Researcher: A lone tryptophan sits in a loop at a largely helical site on our target, a bacterial carrier domain-containing protein. The binder is a nanobody, numbered sequentially rather than by an antibody scheme.

Target: MNDENLNKLTDVFRTLFNYPDLVLHDGLVAADVPGWDSFNHINLIINIEEEFGVQFTNDEVTKMQNIGDLKKILALKIPA

Starting nanobody: EVQLVESGGGLVQPGGSLRLSCVGSGRRFNLYEMGWYRQAPGQEPEFLARIDYFGNTKYADSVKGRFTISRDLAKSTVYLQMDYLKPEDTAVYYCNAGSGVLGEEAWGQGTQVTVSS

Predicted structure:
């Protein structure tokens, strides 16, 4: 995942969770981020899909256990 | 489009148990909150139980302690375990999927549960 796409992803998180200093390290999980409940998890996925022009499958969203998983799955969906 | 298929209904004696299943499909289905409702003839639909993506549950007072909702995200399936069944539990049971973010709601076709001697 290149730096441009990581910056875009980071901005989606920071905006959604109103957390301007958030850093997306690979081990980050929902419990680490205030306000990351089921409602905002859906919002997050939708905002990522819109920002990058991608669509996640059910299997892909189920496999996102942490930010590292999210980064890997997203990188495979983004055109080269 | 989200599609839901219930199964596991049938005839059971009072005091018995039954496990309902709801298999879902569609884009983003696993993110939706899932729930169970029931409707007896001539009555309003009744909320029973709900489970969100993170596994948090809510139950109607009428079924607490007897019904348990659970979810297997890998199989895109939600379950309703029903214990200590009574004749008044006789109804058509519906699976529901909803997202307040998307303003979407989907219903299964229903499965009949009959509790009778």
């Amino acid at each position: 995942m290149n730096d441009e796409n990581l910056n875009k992803l980071t901005d989606v998180f920071r905006t959604l969770f109103n957390y301007p200093d958030l850093v997306l390290h690979d081990g980050l999980v929902a419990a680490d981020v205030p306000g990351w409940d089921s409602f905002n998890h859906i919002n997050l996925i939708i905002n990522i899909e819109e920002e990058f022009g991608v669509q996640f499958t059910n299997d892909e969203v189920t496999k996102m256990q942490n930010i590292g998983d999210l980064k890997k799955i997203l990188a495979l969906k983004i055109p080269a | 489009e989200v599609q839901l298929v219930e199964s596991g209904g049938g005839l059971v004696q009072p005091g018995g148990s039954l496990r309902l299943s709801c298999v879902g499909s569609g884009r983003r289905f696993n993110l939706y909150e899932m729930g169970w409702y029931r409707q007896a003839p001539g009555q309003e639909p009744e909320f029973l139980a709900r489970i969100d993506y993170f596994g948090n549950t809510k139950y109607a007072d009428s079924v607490k302690g007897r019904f348990t909702i659970s979810r297997d995200l890998a199989k895109s399936t939600v379950y309703l375990q029903m214990d200590y069944l009574k004749p008044e539990d006789t109804a058509v049971y519906y699976c529901n999927a909803g997202s307040g973010v998307l303003g979407e709601e989907a219903w299964g076709q229903g499965t009949q549960v009959t509790v009778s001697s």

Modeller: All structures and effects here are computed rather than measured, with each outcome resting on an interface score from a structure prediction model. Each variant is compared with the parent sequence, the best design so far.

Researcher: The first variant changes R to T at position 27 and F to R at position 54. In CDR1, R27 forms a salt bridge with target E49 and touches Q55. In CDR2, F54 lies against target A30, D37, S38 and H41. What happens?

Modeller: It is expected to be a much weaker binder, and cannot be placed on the target with confidence. Losing the salt bridge or replacing an aromatic ring with a charge could be responsible.

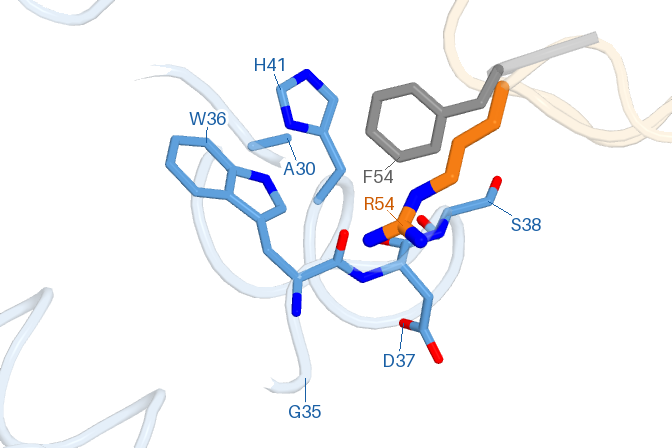
F to R at position 54, overlaid on the parent's pose, with the old side chain gray, the new one orange and target residues including W36, S38 and H41 blue. Throughout, dashed lines are the polar contacts of just the one model drawn; the discussion ignores those that don't recur across predictions.

Researcher: What about V to Y at position 101, in CDR3? The valine touches target F39, I42 and N43.

Modeller: That is predicted to be advantageous, and it joins the parent sequence. Y101 keeps those contacts, reaches target I46 and hydrogen-bonds to N43, while binder L102 gains target I42. The ring probably covers more of this hydrophobic helix face while also suiting its polar asparagine.

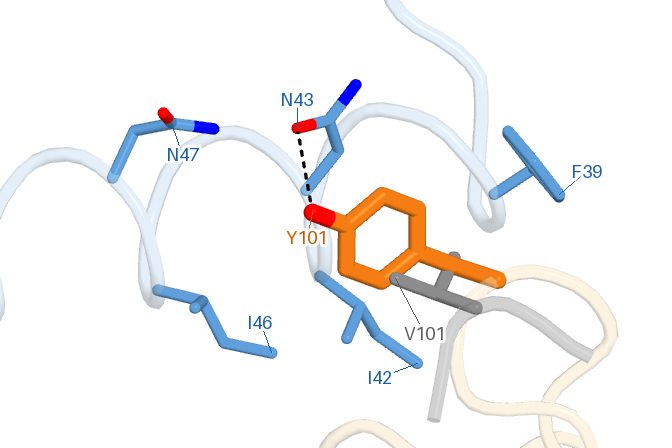
V to Y at position 101, beside target F39, I42, N43 and I46.

Researcher: Suppose we combine Y to L at position 101 with S to A at position 99, where the serine only grazes target I42?

Modeller: The pair is inferior by the score. L101 retains only target N43, through packing and a backbone hydrogen bond, and binder L102 loses target I42. A99 still grazes I42. Reduced helix coverage may be the cause, though either substitution could contribute.

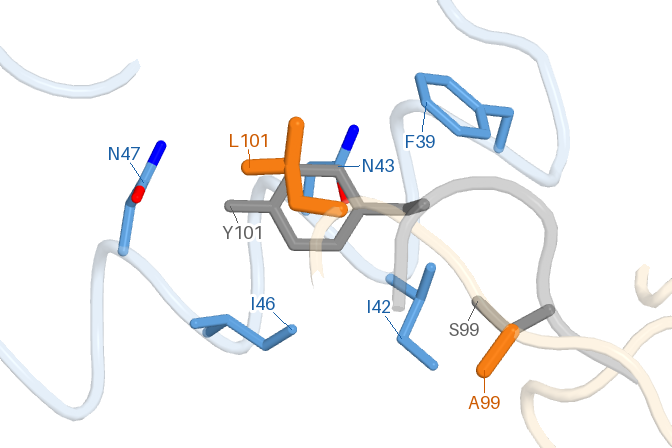
Y to L at position 101 and S to A at position 99, near target F39, I42 and N43.

Researcher: And R to L at position 27, the arginine that meets target E49 and Q55?

Modeller: It is predicted to be tolerated, with no real change, so the parent sequence stays. Leucine keeps the Q55 contact without the salt bridge. That bridge seems dispensable, perhaps because binder R28 also pairs with target E49.

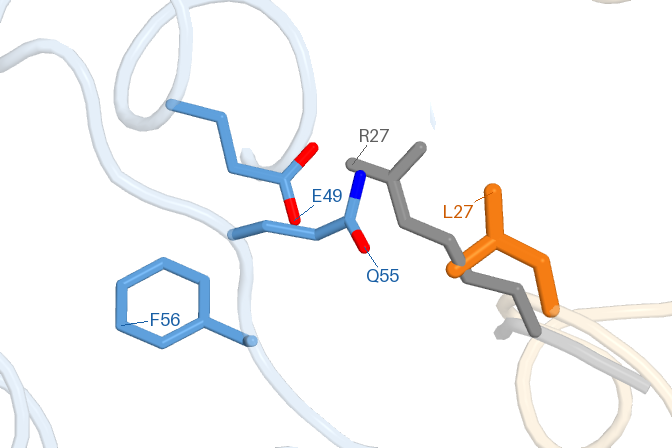
R to L at position 27, with target E49 and Q55.

Researcher: In CDR2, take D to F at position 52 and F to Y at position 54. D52 rests on target S38, and F54's contacts now include the target's tryptophan, W36.

Modeller: Together they are predicted to be severely damaging, and no reliable pose emerges. Extra bulk may crowd the surface around target S38, but neither substitution can be blamed alone.

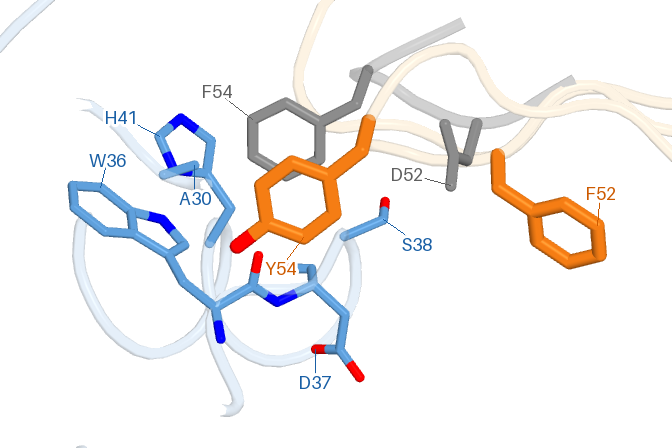
D to F at position 52 and F to Y at position 54, overlaid on the parent's pose near target W36, S38 and H41.

Researcher: How does N to K at position 30 fare? This CDR1 asparagine touches target N58, bonds to it through the backbone, and hydrogen-bonds to T62.

Modeller: This variant is expected to be a weaker binder. Lysine keeps the N58 contacts and gains a salt bridge with target D59, but only leans on T62. The new charge pair apparently does not make up for the lost hydrogen bond.

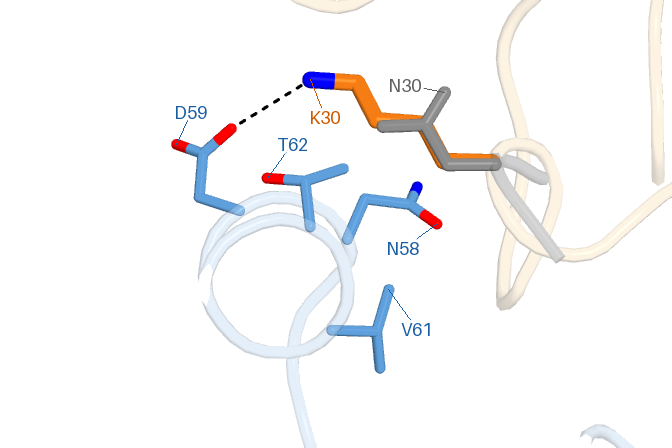
N to K at position 30, among target N58, D59 and T62.

Researcher: Next door is F to I at position 29. The phenylalanine's only contact is a backbone hydrogen bond to target N58.

Modeller: Isoleucine is superior by the score and is carried forward. It makes the same bond, while binder Y53 gains contact with target V61 and binder N30 loses its backbone bond to N58. The contacts offer no clear explanation, though the loop may settle differently.

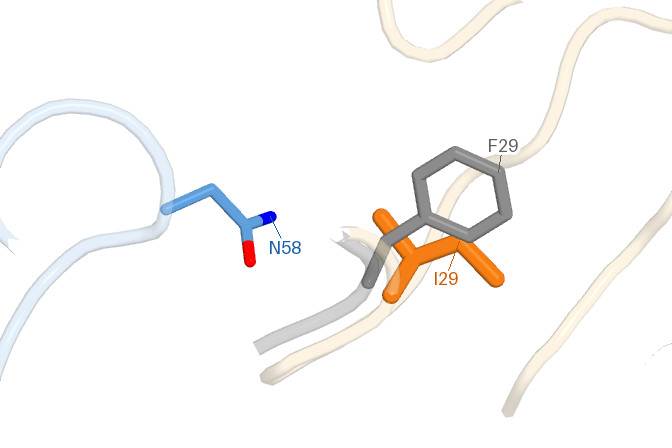
F to I at position 29, next to target N58.

Researcher: What does D to L at position 52 do, where the aspartate rests against target S38?

Modeller: The result is far inferior by the score. Leucine hardly reaches S38, although binder Y53 and F54 gain backbone hydrogen bonds to it. A small polar side chain probably suits the space beside this serine better than a hydrophobic one.

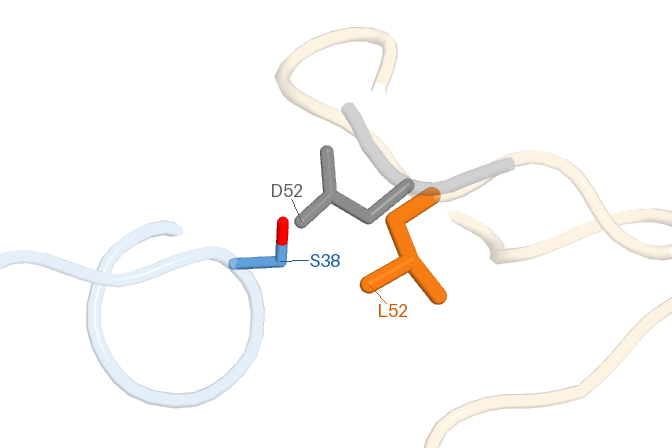
D to L at position 52, beside target S38.

Researcher: Consider Y to I at position 101. The tyrosine spans target F39, I42, N43 and I46, with its hydrogen bond to N43.

Modeller: That is expected to be a much weaker binder. Isoleucine still touches F39, I42 and N43, but loses I46 and the hydrogen bond, suggesting that hydrophobicity alone is not enough here.

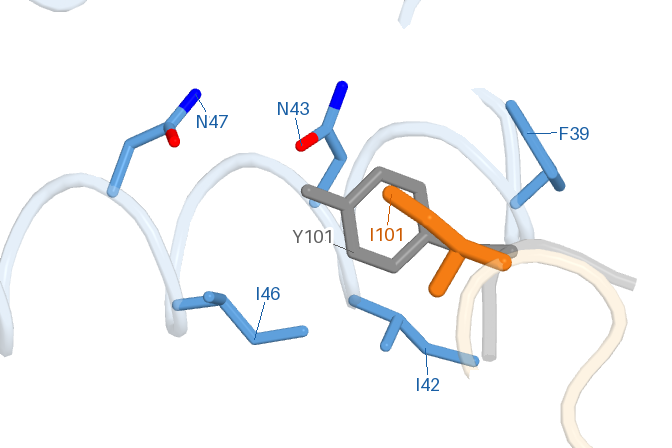
Y to I at position 101, facing target F39, I42, N43 and I46.

Researcher: What about S to A at position 99 by itself, given the serine's glancing contact with target I42?

Modeller: It is predicted to be strongly damaging. Alanine brushes I42 just as lightly, but binder Y101 and L102 both lose their packing there, and Y101 loses its hydrogen bond to target N43. The serine may help hold CDR3 in shape.

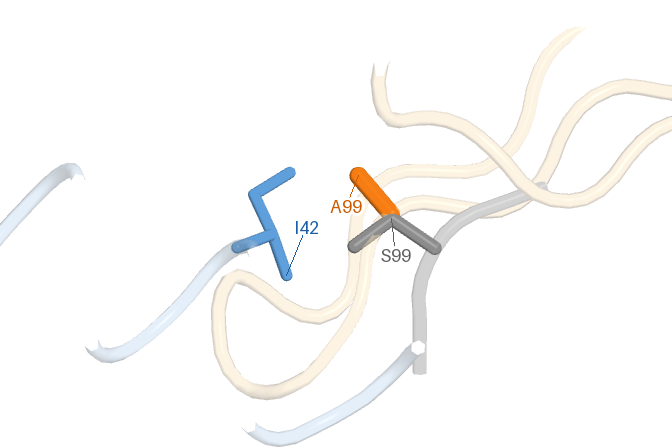
S to A at position 99, near target I42.

Researcher: At those same positions along the target helix, what follows from S to D at position 99 with Y to V at position 101?

Modeller: This combination is inferior by the score. D99 now packs against target I42, and V101 keeps the tyrosine's packing partners without its hydrogen bond. Bonds to target N58 also shift, from binder G26 and R28 to N30 and S76. The lost N43 bond may matter, but the causes are entangled.

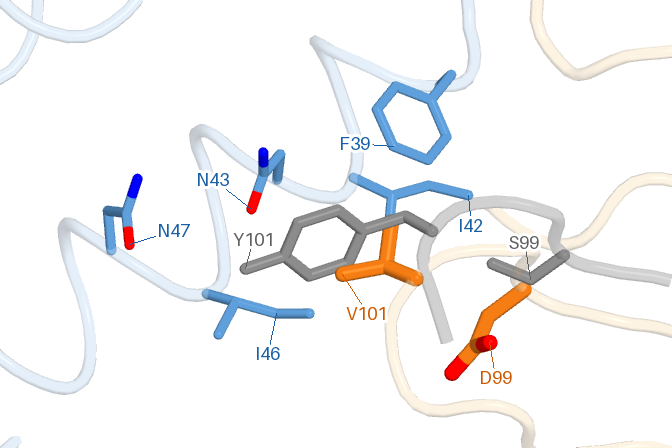
S to D at position 99 and Y to V at position 101, with target F39, I42, N43 and I46.

Researcher: Back in CDR1, L31 nestles against target I42, I45 and V61. How does L to S at position 31 turn out?

Modeller: The substitution is predicted to be highly damaging, leaving no dependable pose. Serine is probably too small and polar to fill that hydrophobic patch.

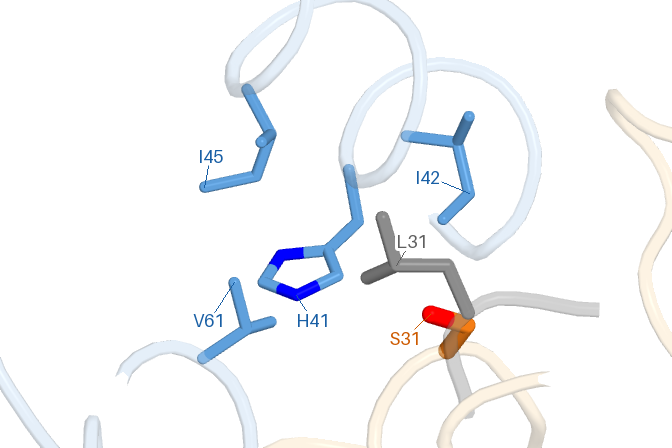
L to S at position 31, by target I42, I45 and V61.

Researcher: And L to S at position 102, where the CDR3 leucine covers target I42 and I46?

Modeller: That variant is expected to be a far weaker binder. Serine makes no lasting contact with the target, presumably leaving those isoleucines less well buried.

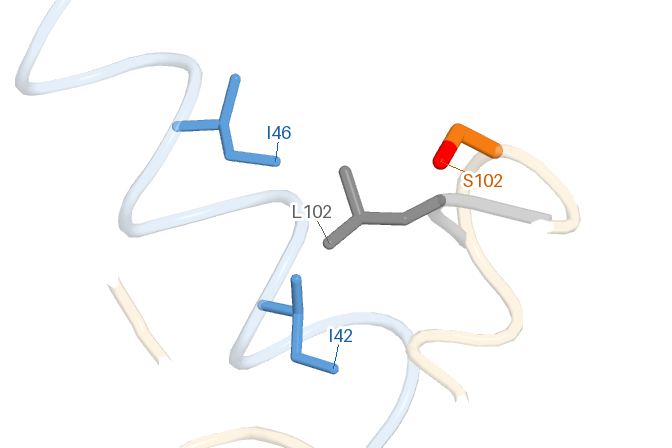
L to S at position 102, opposite target I42 and I46.

Researcher: What if Y to V at position 101 comes alone, replacing the ring that lies along target F39 to I46?

Modeller: Returning to valine is predicted to be damaging. It loses target I46 and the N43 hydrogen bond, while binder L102 loses target I42 and binder Y53 loses target V61. This supports a need for tyrosine's reach and polarity, and could account for the earlier result with D99.

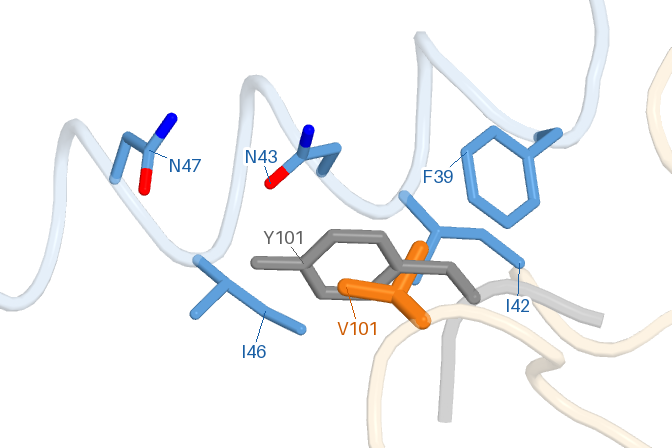
Y to V at position 101, alongside target F39, I42, N43 and I46.

Researcher: Another variant has E to D at position 33, in CDR1, and G to E at position 100, in CDR3. E33 only skims target S38, as G100 does target F39.

Modeller: It is expected to be a stronger binder, and both substitutions enter the parent sequence. D33 remains marginal at S38, whereas E100 packs against F39. Glutamate's methylene groups may give that ring a surface glycine lacks, though the credit cannot be divided between the two substitutions.

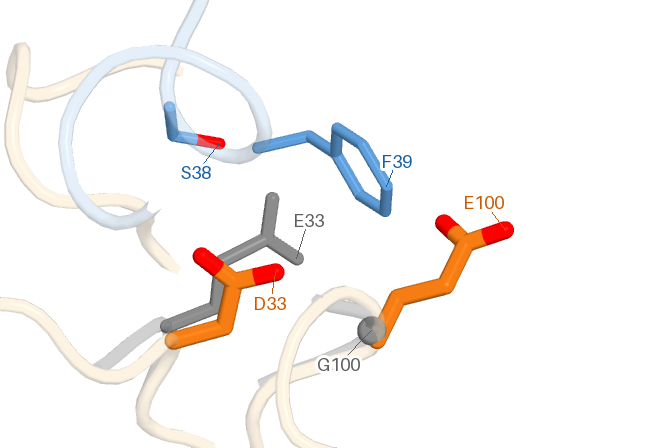
E to D at position 33 and G to E at position 100, with target S38 and F39.

Researcher: How about R to Y at position 28 with Y to F at position 32? R28 touches target I46, forms a salt bridge with E49 and has a backbone bond to N58. Binder Y32 has no consistent target contact.

Modeller: The pair is level with the parent sequence by the score and is not kept. Y28 lies against target I42, I46 and E49, hydrogen-bonds to E49 and retains the backbone bond. F32 stays out of contact. Broader packing may offset the loss of the salt bridge and of contacts elsewhere with target N58, V61 and T62.

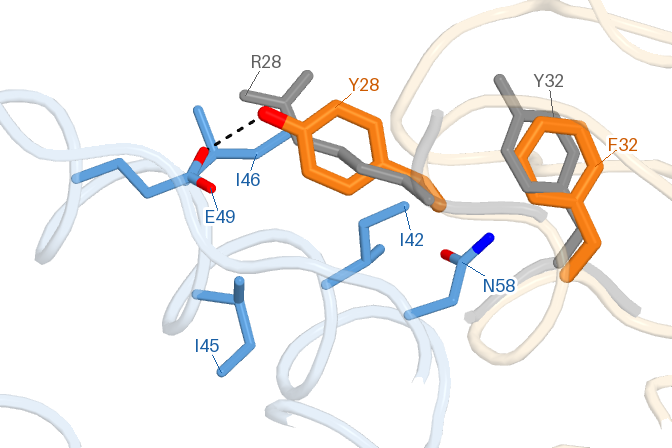
R to Y at position 28 and Y to F at position 32, with target I42, I46, E49 and N58.

Researcher: And R to Y at position 28 alone, starting from the same contacts with target I46, E49 and N58?

Modeller: It is predicted to be tolerated without gain, so R28 stays. Tyrosine makes the same contacts as in the pair, while some other binder contacts with target N58 and V61 drop away. This looks like an even trade, with position 32 mattering little.

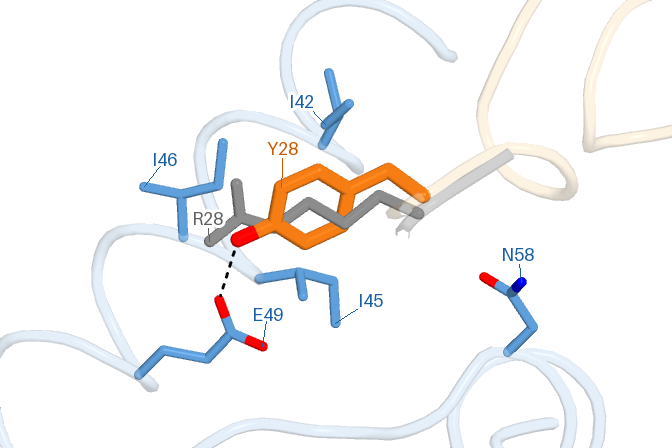
R to Y at position 28, near target I42, I46, E49 and N58.

Researcher: What comes of F to G at position 54, whose ring meets target A30, W36, D37, S38 and H41?

Modeller: Glycine is far inferior by the score. It holds no stable contact with the target, which suggests that the ring anchors CDR2 against this surface.

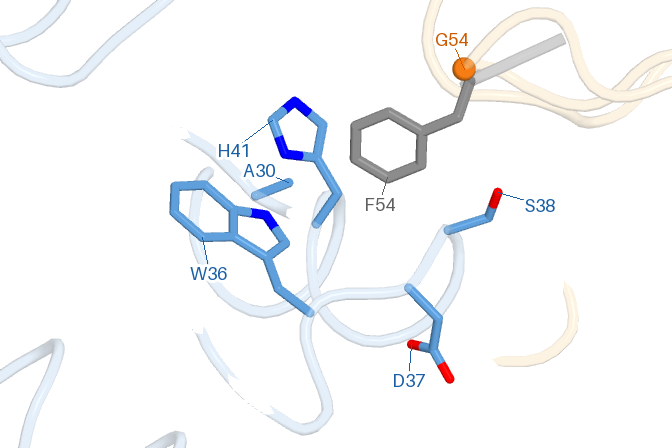
F to G at position 54, with target A30, W36, D37, S38 and H41.

Researcher: Which design comes out best overall?

Modeller: It carries F to I at position 29, E to D at position 33, G to E at position 100 and V to Y at position 101. It is expected to be a much stronger binder than the starting nanobody, and its interface is predicted with confidence.

Final nanobody: EVQLVESGGGLVQPGGSLRLSCVGSGRRINLYDMGWYRQAPGQEPEFLARIDYFGNTKYADSVKGRFTISRDLAKSTVYLQMDYLKPEDTAVYYCNAGSEYLGEEAWGQGTQVTVSS

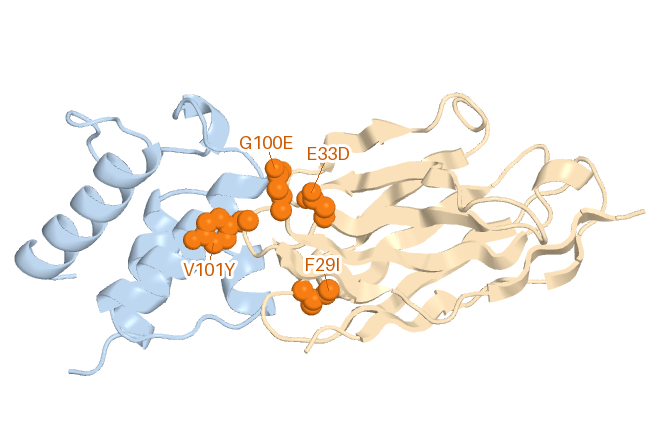
The whole final complex, with the target pale blue, the binder pale orange and side chains that differ from the start as orange spheres.

Researcher: So what does this target want from a binder?

Modeller: The predictions favor hydrophobic cover for target I42, I45, I46 and V61, supplied by binder L31 and L102. They favor tyrosine at position 101, spanning the helix and bonding to target N43, and phenylalanine at position 54, beside target W36 and H41.

Around these, they favor the binder's small polar N30, D52 and S99, isoleucine at position 29, and D33 with E100, while the CDR1 backbone bonds to target N58. Positions 27 and 28 are more forgiving, accepting leucine and tyrosine respectively. The substitutions to avoid are those that strip the side chains at 31, 54 or 102 of their bulk, or that put an aliphatic residue at 101, lysine at 30, leucine at 52 or alanine at 99.